# A nanobody against an mRNA interferase

A tryptophan, with its broad indole ring, sits on a strand of the target, an mRNA interferase. The site around it also takes in loops and a short stretch of helix, and the binder is a nanobody.

Target sequence: MDVHCGEIKRGEIYWVDFGKTKGSEQGGKRPALVVQNNIGNKHSPTTIVVAITSKRKPNLPTHVILEKDALNGLSSDSLVTCEQIKTIDKARLLDKIGEISPKKQKEVNRAMQISLQTLLMEHSC

Starting nanobody: QVQLVESGGGLVQPGGSLRLSCAASGFTISSYNMGWYRQAPGKQRELVARFNKDGFPYYADSVKGRFTISGDNAKNTVYLQMNSLKPEDTAVYYCNAFRFSGGGPPPADDYWGQGTQVTVSS

Predicted structure:
């Protein structure tokens, strides 16, 4: 097994070539967060990502703020839009930008659970 | 100094094969996304194949199953094996190397070769 093939991991941020999208061809390359589990990342030709944008968006429970820092490598404060979940071929991954902290990973996990309604309600009526 | 030098183009009959080479100097190909583009007269340049930094190849739909991109890190060279060539493959083929160094556009490096002509005709 080739350990130099660049094994992608959940929590890493990559430039992704989404290809043709509505609008410009150049608009098809943008940062995204890898959210697929690492068993899938190791063995599948595809991975699962959520979009990252620097555009201002309404404050939704499915959004996670990423303040730029040395760990995530982003050039500006950004938003992880966890409702925009996409399966992509690994060939669409370009350069690794960085990774998110364990704290931000927990926030992303929660936001994805809200988006997919997998969150159990833990409260008394 | 950075250089990308394409070679291996030429005239070939339909159904034939060619292997293009892109010799890189001034940088290490394993640190870049390496790709082949082509441009036919009067048309826009289009992506043909790319070999990303993680070793996964991408192919345009028009060439899938016929073209194979590969690399030789020891020779710092990227190849495009072109089989079952068709007249519509006639174009100038360009080698490209690019990378992003952070989370913002534009790319940190975006290098192009001068191109090699491929002509497929009876």
């Amino acid at each position: 097994m080739d350990v130099h093939c660049g094994e992608i991991k959940r929590g890493e941020i990559y430039w992704v070539d989404f290809g043709k999208t509505k609008g410009s061809e150049q608009g098809g390359k943008r940062p995204a967060l890898v959210v697929q589990n690492n068993i899938g990342n190791k063995h599948s030709p595809t991975t699962i990502v959520v979009a990252i944008t620097s555009k201002r968006k309404p404050n939704l429970p499915t959004h996670v703020i990423l303040e730029k820092d040395a760990l995530n490598g982003l050039s500006s404060d950004s938003l992880v839009t966890c409702e925009q979940i996409k399966t992509i071929d690994k060939a669409r991954l370009l350069d690794k930008i960085g990774e998110i902290s364990p704290k931000k990973q927990k926030e992303v996990n929660r936001a994805m659970q809200i988006s997919l309604q997998t969150l159990l309600m833990e409260h008394s009526c | 100094q950075v250089q990308l030098v394409e070679s291996g183009g030429g005239l070939v009959q339909p159904g034939g094969s060619l292997r293009l080479s892109c010799a890189a100097s001034g940088f290490t190909i394993s640190s870049y996304n390496m790709g082949w583009y082509r441009q036919a007269p009067g048309k826009q340049r289009e992506l043909v194949a790319r070999f990303n930094k993680d070793g996964f190849p991408y192919y345009a739909d028009s060439v899938k199953g016929r073209f194979t991109i590969s690399g030789d890190n020891a020779k710092n060279t990227v190849y495009l094996q072109m089989n079952s060539l068709k007249p519509e493959d006639t174009a100038v083929y360009y080698c490209n190397a690019f990378r992003f160094s952070g989370g913002g556009p534009p790319p940190a490096d975006d290098y192009w070769g001068q191109g090699t002509q491929v002509t497929v005709s009876s």

Every structure and binding effect here is inferred by computation, not observed. Residues are numbered sequentially along each chain, not by an antibody scheme. Each variant makes one replacement in the nanobody and is compared with the reference, the best design up to that point.

## The CDR3 glycines and CDR2

If the starting design acquires G104R in CDR3, which way does binding move?

Sharply downward, most likely. The nanobody's G104 makes a backbone hydrogen bond to the target's S75, and with arginine there no reliable bound arrangement emerges. A long side chain may fit poorly with the loop as it lies in this design.

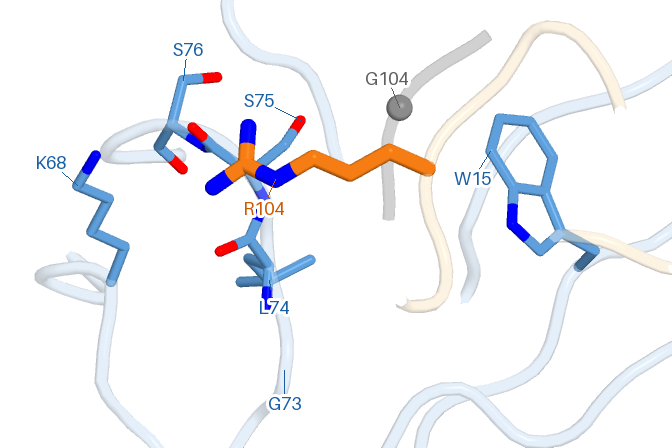
G104R laid onto the earlier design's pose near the target's W15, G73 and S75, with the old side chain gray, the new one orange and target residues blue. In every panel, a dashed line is a polar contact in that particular model; the text follows the consensus of the predictions, so the two can differ.

Does R50Y in CDR2 disrupt association with the target?

Yes, severe disruption is predicted. R50 forms a salt bridge with the target's D17 and rests against L94, despite the like charge of K29 nearby. The tyrosine variant cannot be placed with confidence, plausibly because a neutral ring cannot supply that charge pairing.

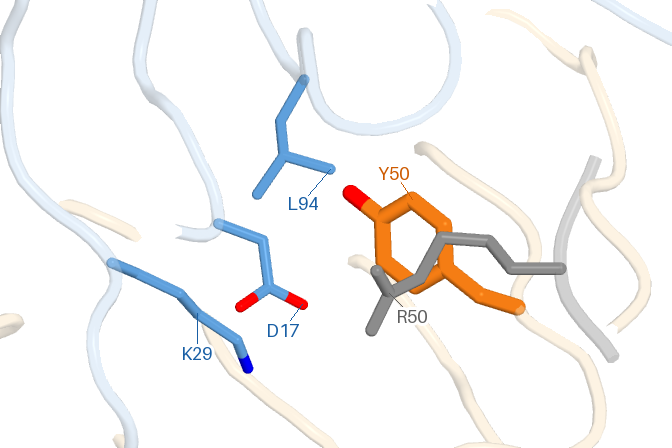
R50Y with the target's D17, K29 and L94.

Should I worry about N52D, also in CDR2?

Yes, binding is predicted to worsen greatly. N52 hydrogen-bonds to the backbone of the target's K90 and L93, while the variant yields no trustworthy complex. Aspartate is similar in shape but lacks the amide's donor group, and its charge would probably repel backbone carbonyls.

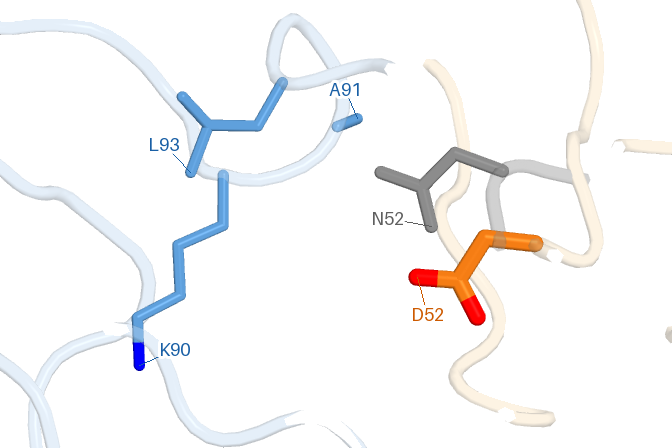
N52D with the target's K90, A91 and L93.

Does D54L in CDR2 hurt binding?

No, it is predicted to help a great deal. Aspartate lies against only the target's G6, whereas leucine also reaches I8 and L93. Covering this nonpolar patch with a hydrocarbon side chain likely explains the gain. This variant becomes the reference.

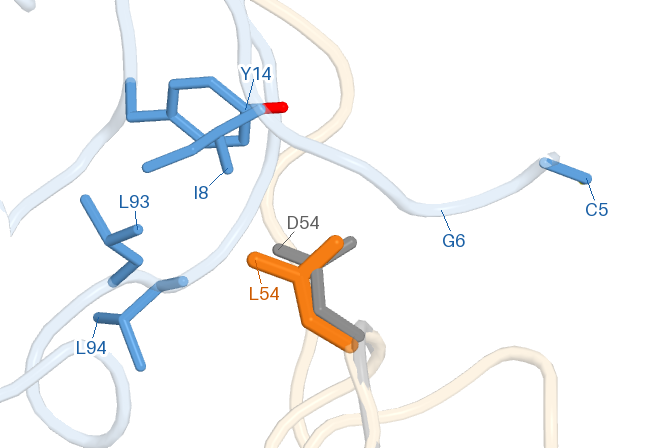
D54L with the target's G6, I8 and L93.

## Around the target's W15 and K90

With L54 in place, does the G104R variant gain or lose affinity?

It gains predicted affinity. In this reference G104 only grazes the target's W15 and S75, and arginine does the same, so the contacts do not explain the improvement. The effect of this replacement appears to depend on the rest of the design. The reference now carries both L54 and R104.

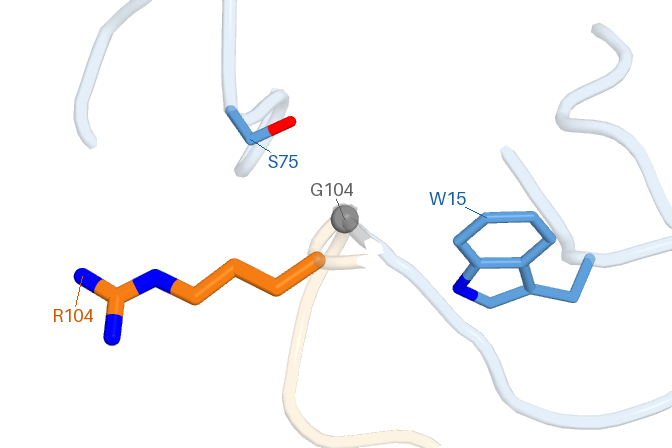
G104R with the target's W15 and S75.

True or false: F56Y in CDR2 would boost affinity.

False; computed affinity stays about level. F56 lies against the target's helical K90 and A91. Tyrosine keeps those contacts, reaches C5 and hydrogen-bonds to K90, but that bond may merely replace one with water. The reference keeps F56.

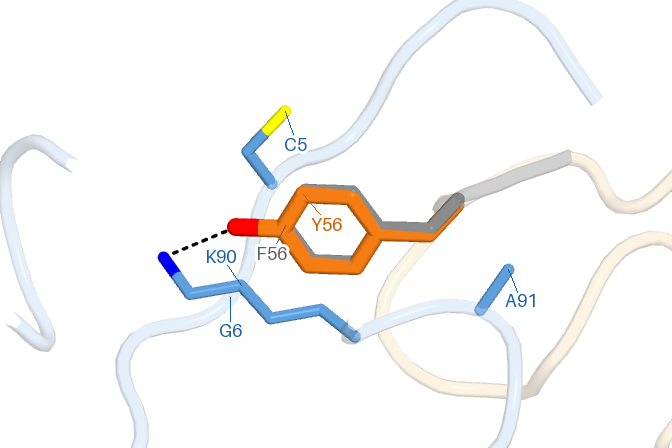
F56Y with the target's C5, K90 and A91.

Suppose the reference acquires R104Y. Where does binding go?

Downward, most likely. Where arginine makes only glancing contact, tyrosine packs against the target's W15 and P31 and forms hydrogen bonds with its I52 and S75. The nanobody's R50 and F100 also gain packing, though L54 loses touch with the target's G6. The richer contacts do not account for the decline, and R104 stays.

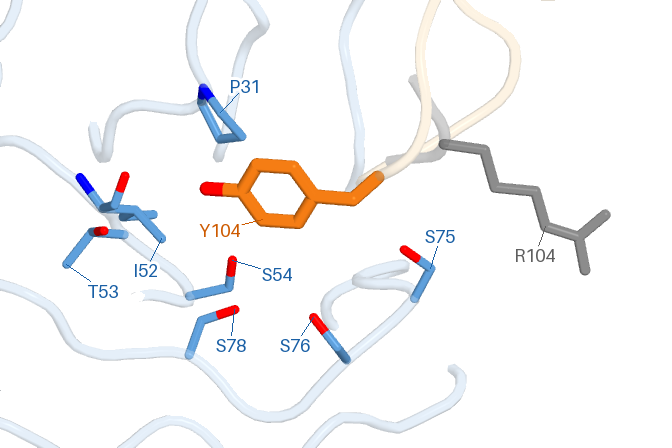
R104Y with the target's P31, I52 and S75.

Does G102F in CDR3 disrupt association?

Yes, association is predicted to weaken. The backbone of G102 hydrogen-bonds to the target's W15. Phenylalanine loses that bond and merely brushes G73 and I97, which suggests that glycine's small size or flexibility lets the loop come close.

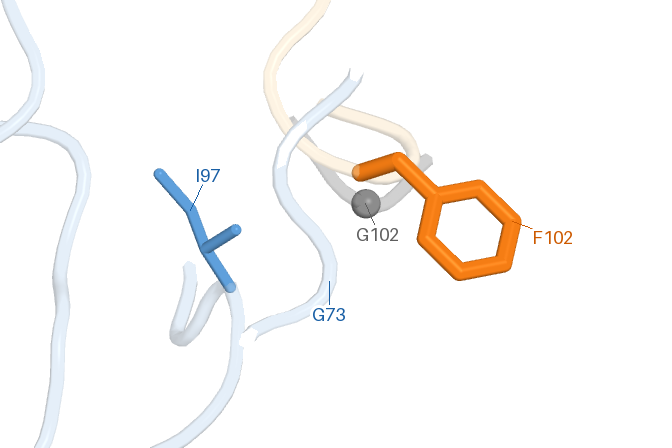
G102F with the target's G73 and I97.

## Beside the target's L94 and D95

Is N33S in CDR1 cause for concern?

Yes, binding is predicted to fall steeply. N33 hydrogen-bonds to the target's D95, but the shorter serine only skims L94, and the nanobody shifts. Its Y37 finds the target's D17, and its Y58 finds A91 and R92. Meanwhile CDR3 loses packing against the target's K29 and hydrogen bonds to W15 and G73, so N33 may help position the whole interface.

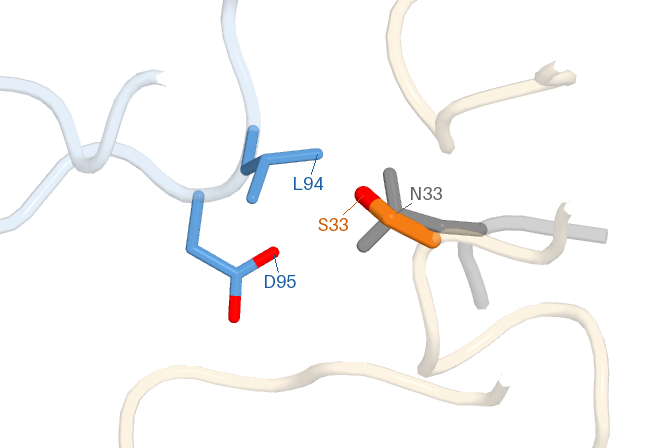
N33S with the target's L94 and D95.

Does F100L in CDR3 hurt binding?

Yes, it hurts modelled binding. F100 packs against the target's W15, K29 and D95, with a backbone hydrogen bond to D95. Leucine keeps most of this but trades K29 for L94, and the nanobody's S101 gains a backbone bond to W15. These additions apparently cannot replace a flat ring spanning the tryptophan and the lysine.

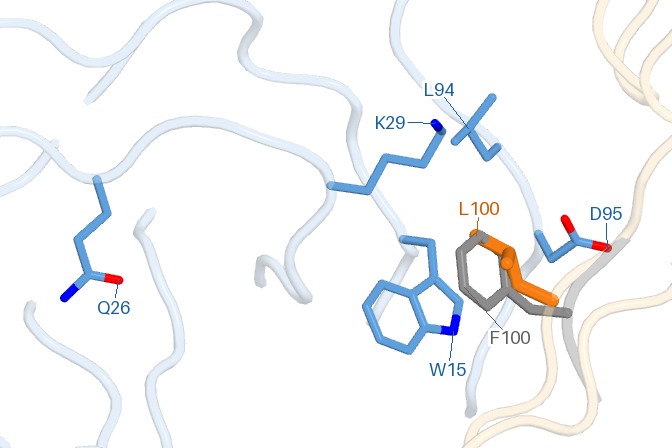
F100L with the target's W15, K29, L94 and D95.

Does the F98V variant, also in CDR3, gain or lose affinity?

It is expected to lose affinity. F98 covers the target's K29 and L94, while valine scarcely reaches D95. The nanobody's F100 picks up contact with L94, but the smaller side chain probably leaves this space underfilled.

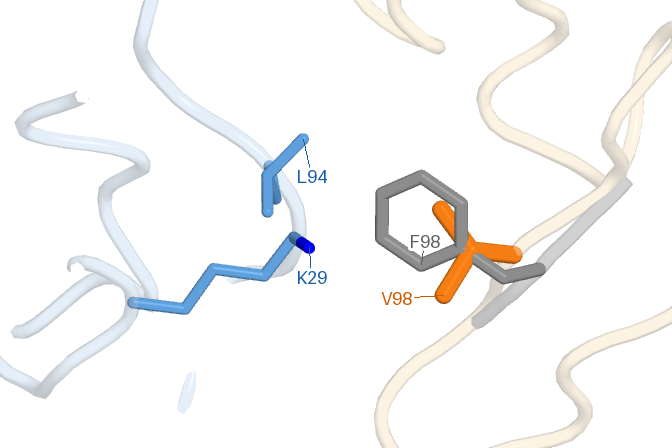
F98V with the target's K29 and L94.

## Across CDR2 and CDR3

True or false: L54G would raise affinity.

False; predicted affinity drops sharply. Leucine's packing against the target's G6, I8 and L93 gives way to faint contact with V3, H4 and C5. Glycine, like aspartate, leaves I8 and L93 without this partner, which suggests the position needs nonpolar bulk and not just the absence of charge.

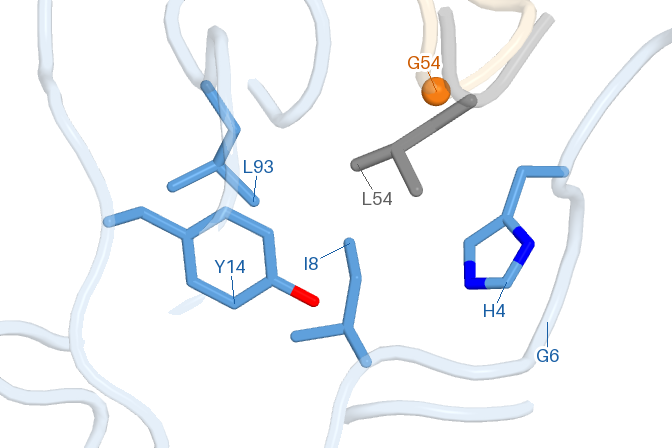
L54G with the target's H4, G6, I8 and L93.

If the reference takes on R50N, which way does binding move?

Far downward, most likely. Asparagine loses the salt bridge with the target's D17 and hardly touches A91 and L94. The nanobody's G103 also loses its backbone bond to the target's S75. Since neither a large nor a small neutral residue substitutes well, arginine's charge and reach probably both matter.

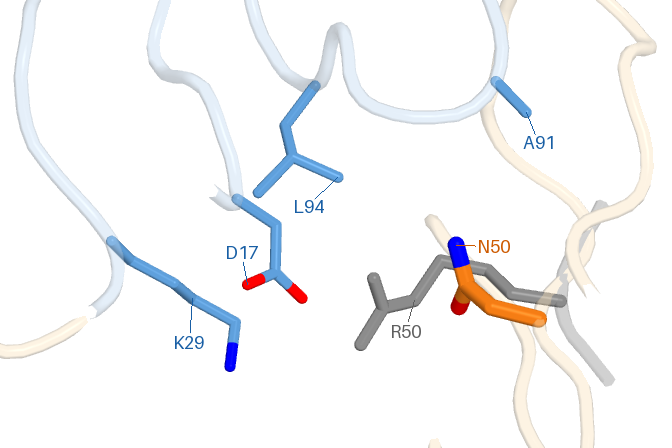
R50N with the target's D17, K29, A91 and L94.

Does F56W disrupt association?

No, predicted association is about the same. Tryptophan keeps the packing against the target's K90 and A91 and extends to H4 and P45. As with tyrosine, extra contact brings no clear benefit, so any of these rings seems to serve. F56 stays.

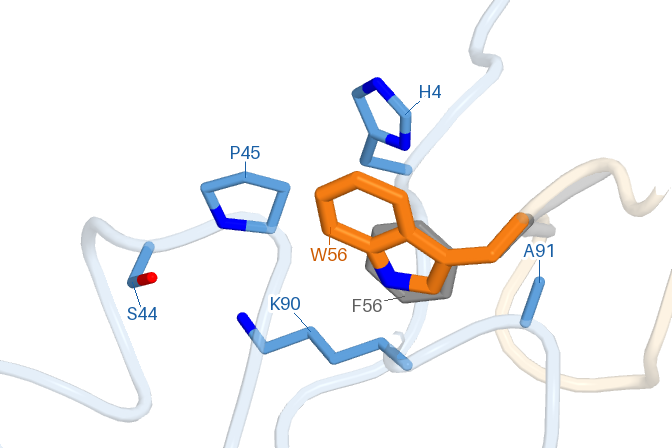
F56W with the target's H4, P45, K90 and A91.

Should I worry about F51M in CDR2?

No, it seems to leave computed binding alone. F51 touches the target's M1, and methionine makes no lasting contact with the target. That contact at the chain's tip probably contributes little. The reference keeps F51.

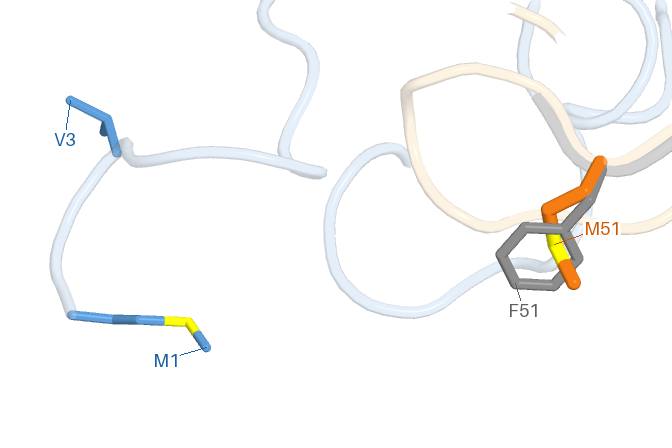
F51M with the target's M1 and V3.

Does F100V hurt binding?

Yes, it is predicted to hurt badly. Valine retains contact with the target's W15 and D95, including the backbone bond, but loses K29. The nanobody's P105 also comes away from W15. The loss is larger than with leucine, consistent with this position needing size and reach.

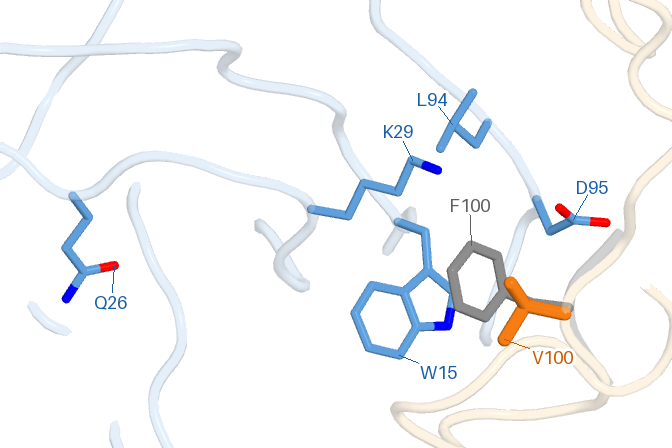
F100V with the target's W15, K29, L94 and D95.

## What this target wants from a binder

The best design overall carries D54L and G104R. It is predicted to bind far better than the start, with a confidently modelled interface.

Final nanobody: QVQLVESGGGLVQPGGSLRLSCAASGFTISSYNMGWYRQAPGKQRELVARFNKLGFPYYADSVKGRFTISGDNAKNTVYLQMNSLKPEDTAVYYCNAFRFSGGRPPPADDYWGQGTQVTVSS

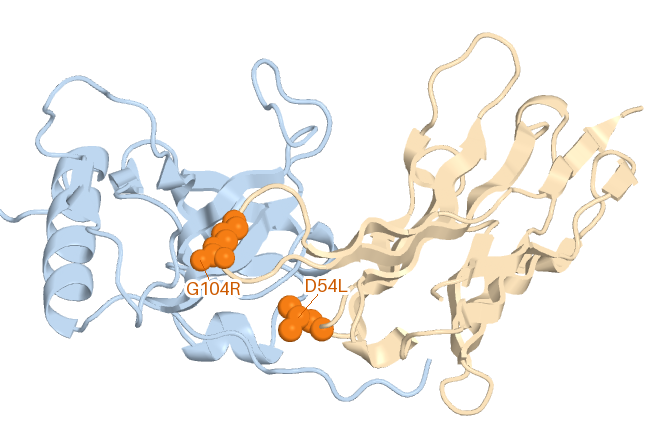
The whole final complex, with the target pale blue, the nanobody pale orange and the side chains changed by D54L and G104R as orange spheres.

The predictions favor a specific set of polar partners: the nanobody's R50 for the target's D17, N52 for the backbone around K90 to L93, and N33 for D95. The nanobody's K53 also forms a salt bridge with D95, though no variant tests it.

For packing, they favor leucine at 54 over the target's G6, I8 and L93, and phenylalanines at 98 and 100 across K29, L94 and W15. Glycine at 102 suits the close approach to W15. Position 56 accepts any of the three aromatic residues tried, and 51 tolerates methionine. Arginine is preferred at 104, but only alongside L54 and for no evident structural reason.

The predictions count against neutralizing position 50, putting an acid at 52 or 54, shrinking 33, 54, 98 or 100, and adding a ring at 102 or 104. Extra contacts alone are no guarantee of better predicted binding.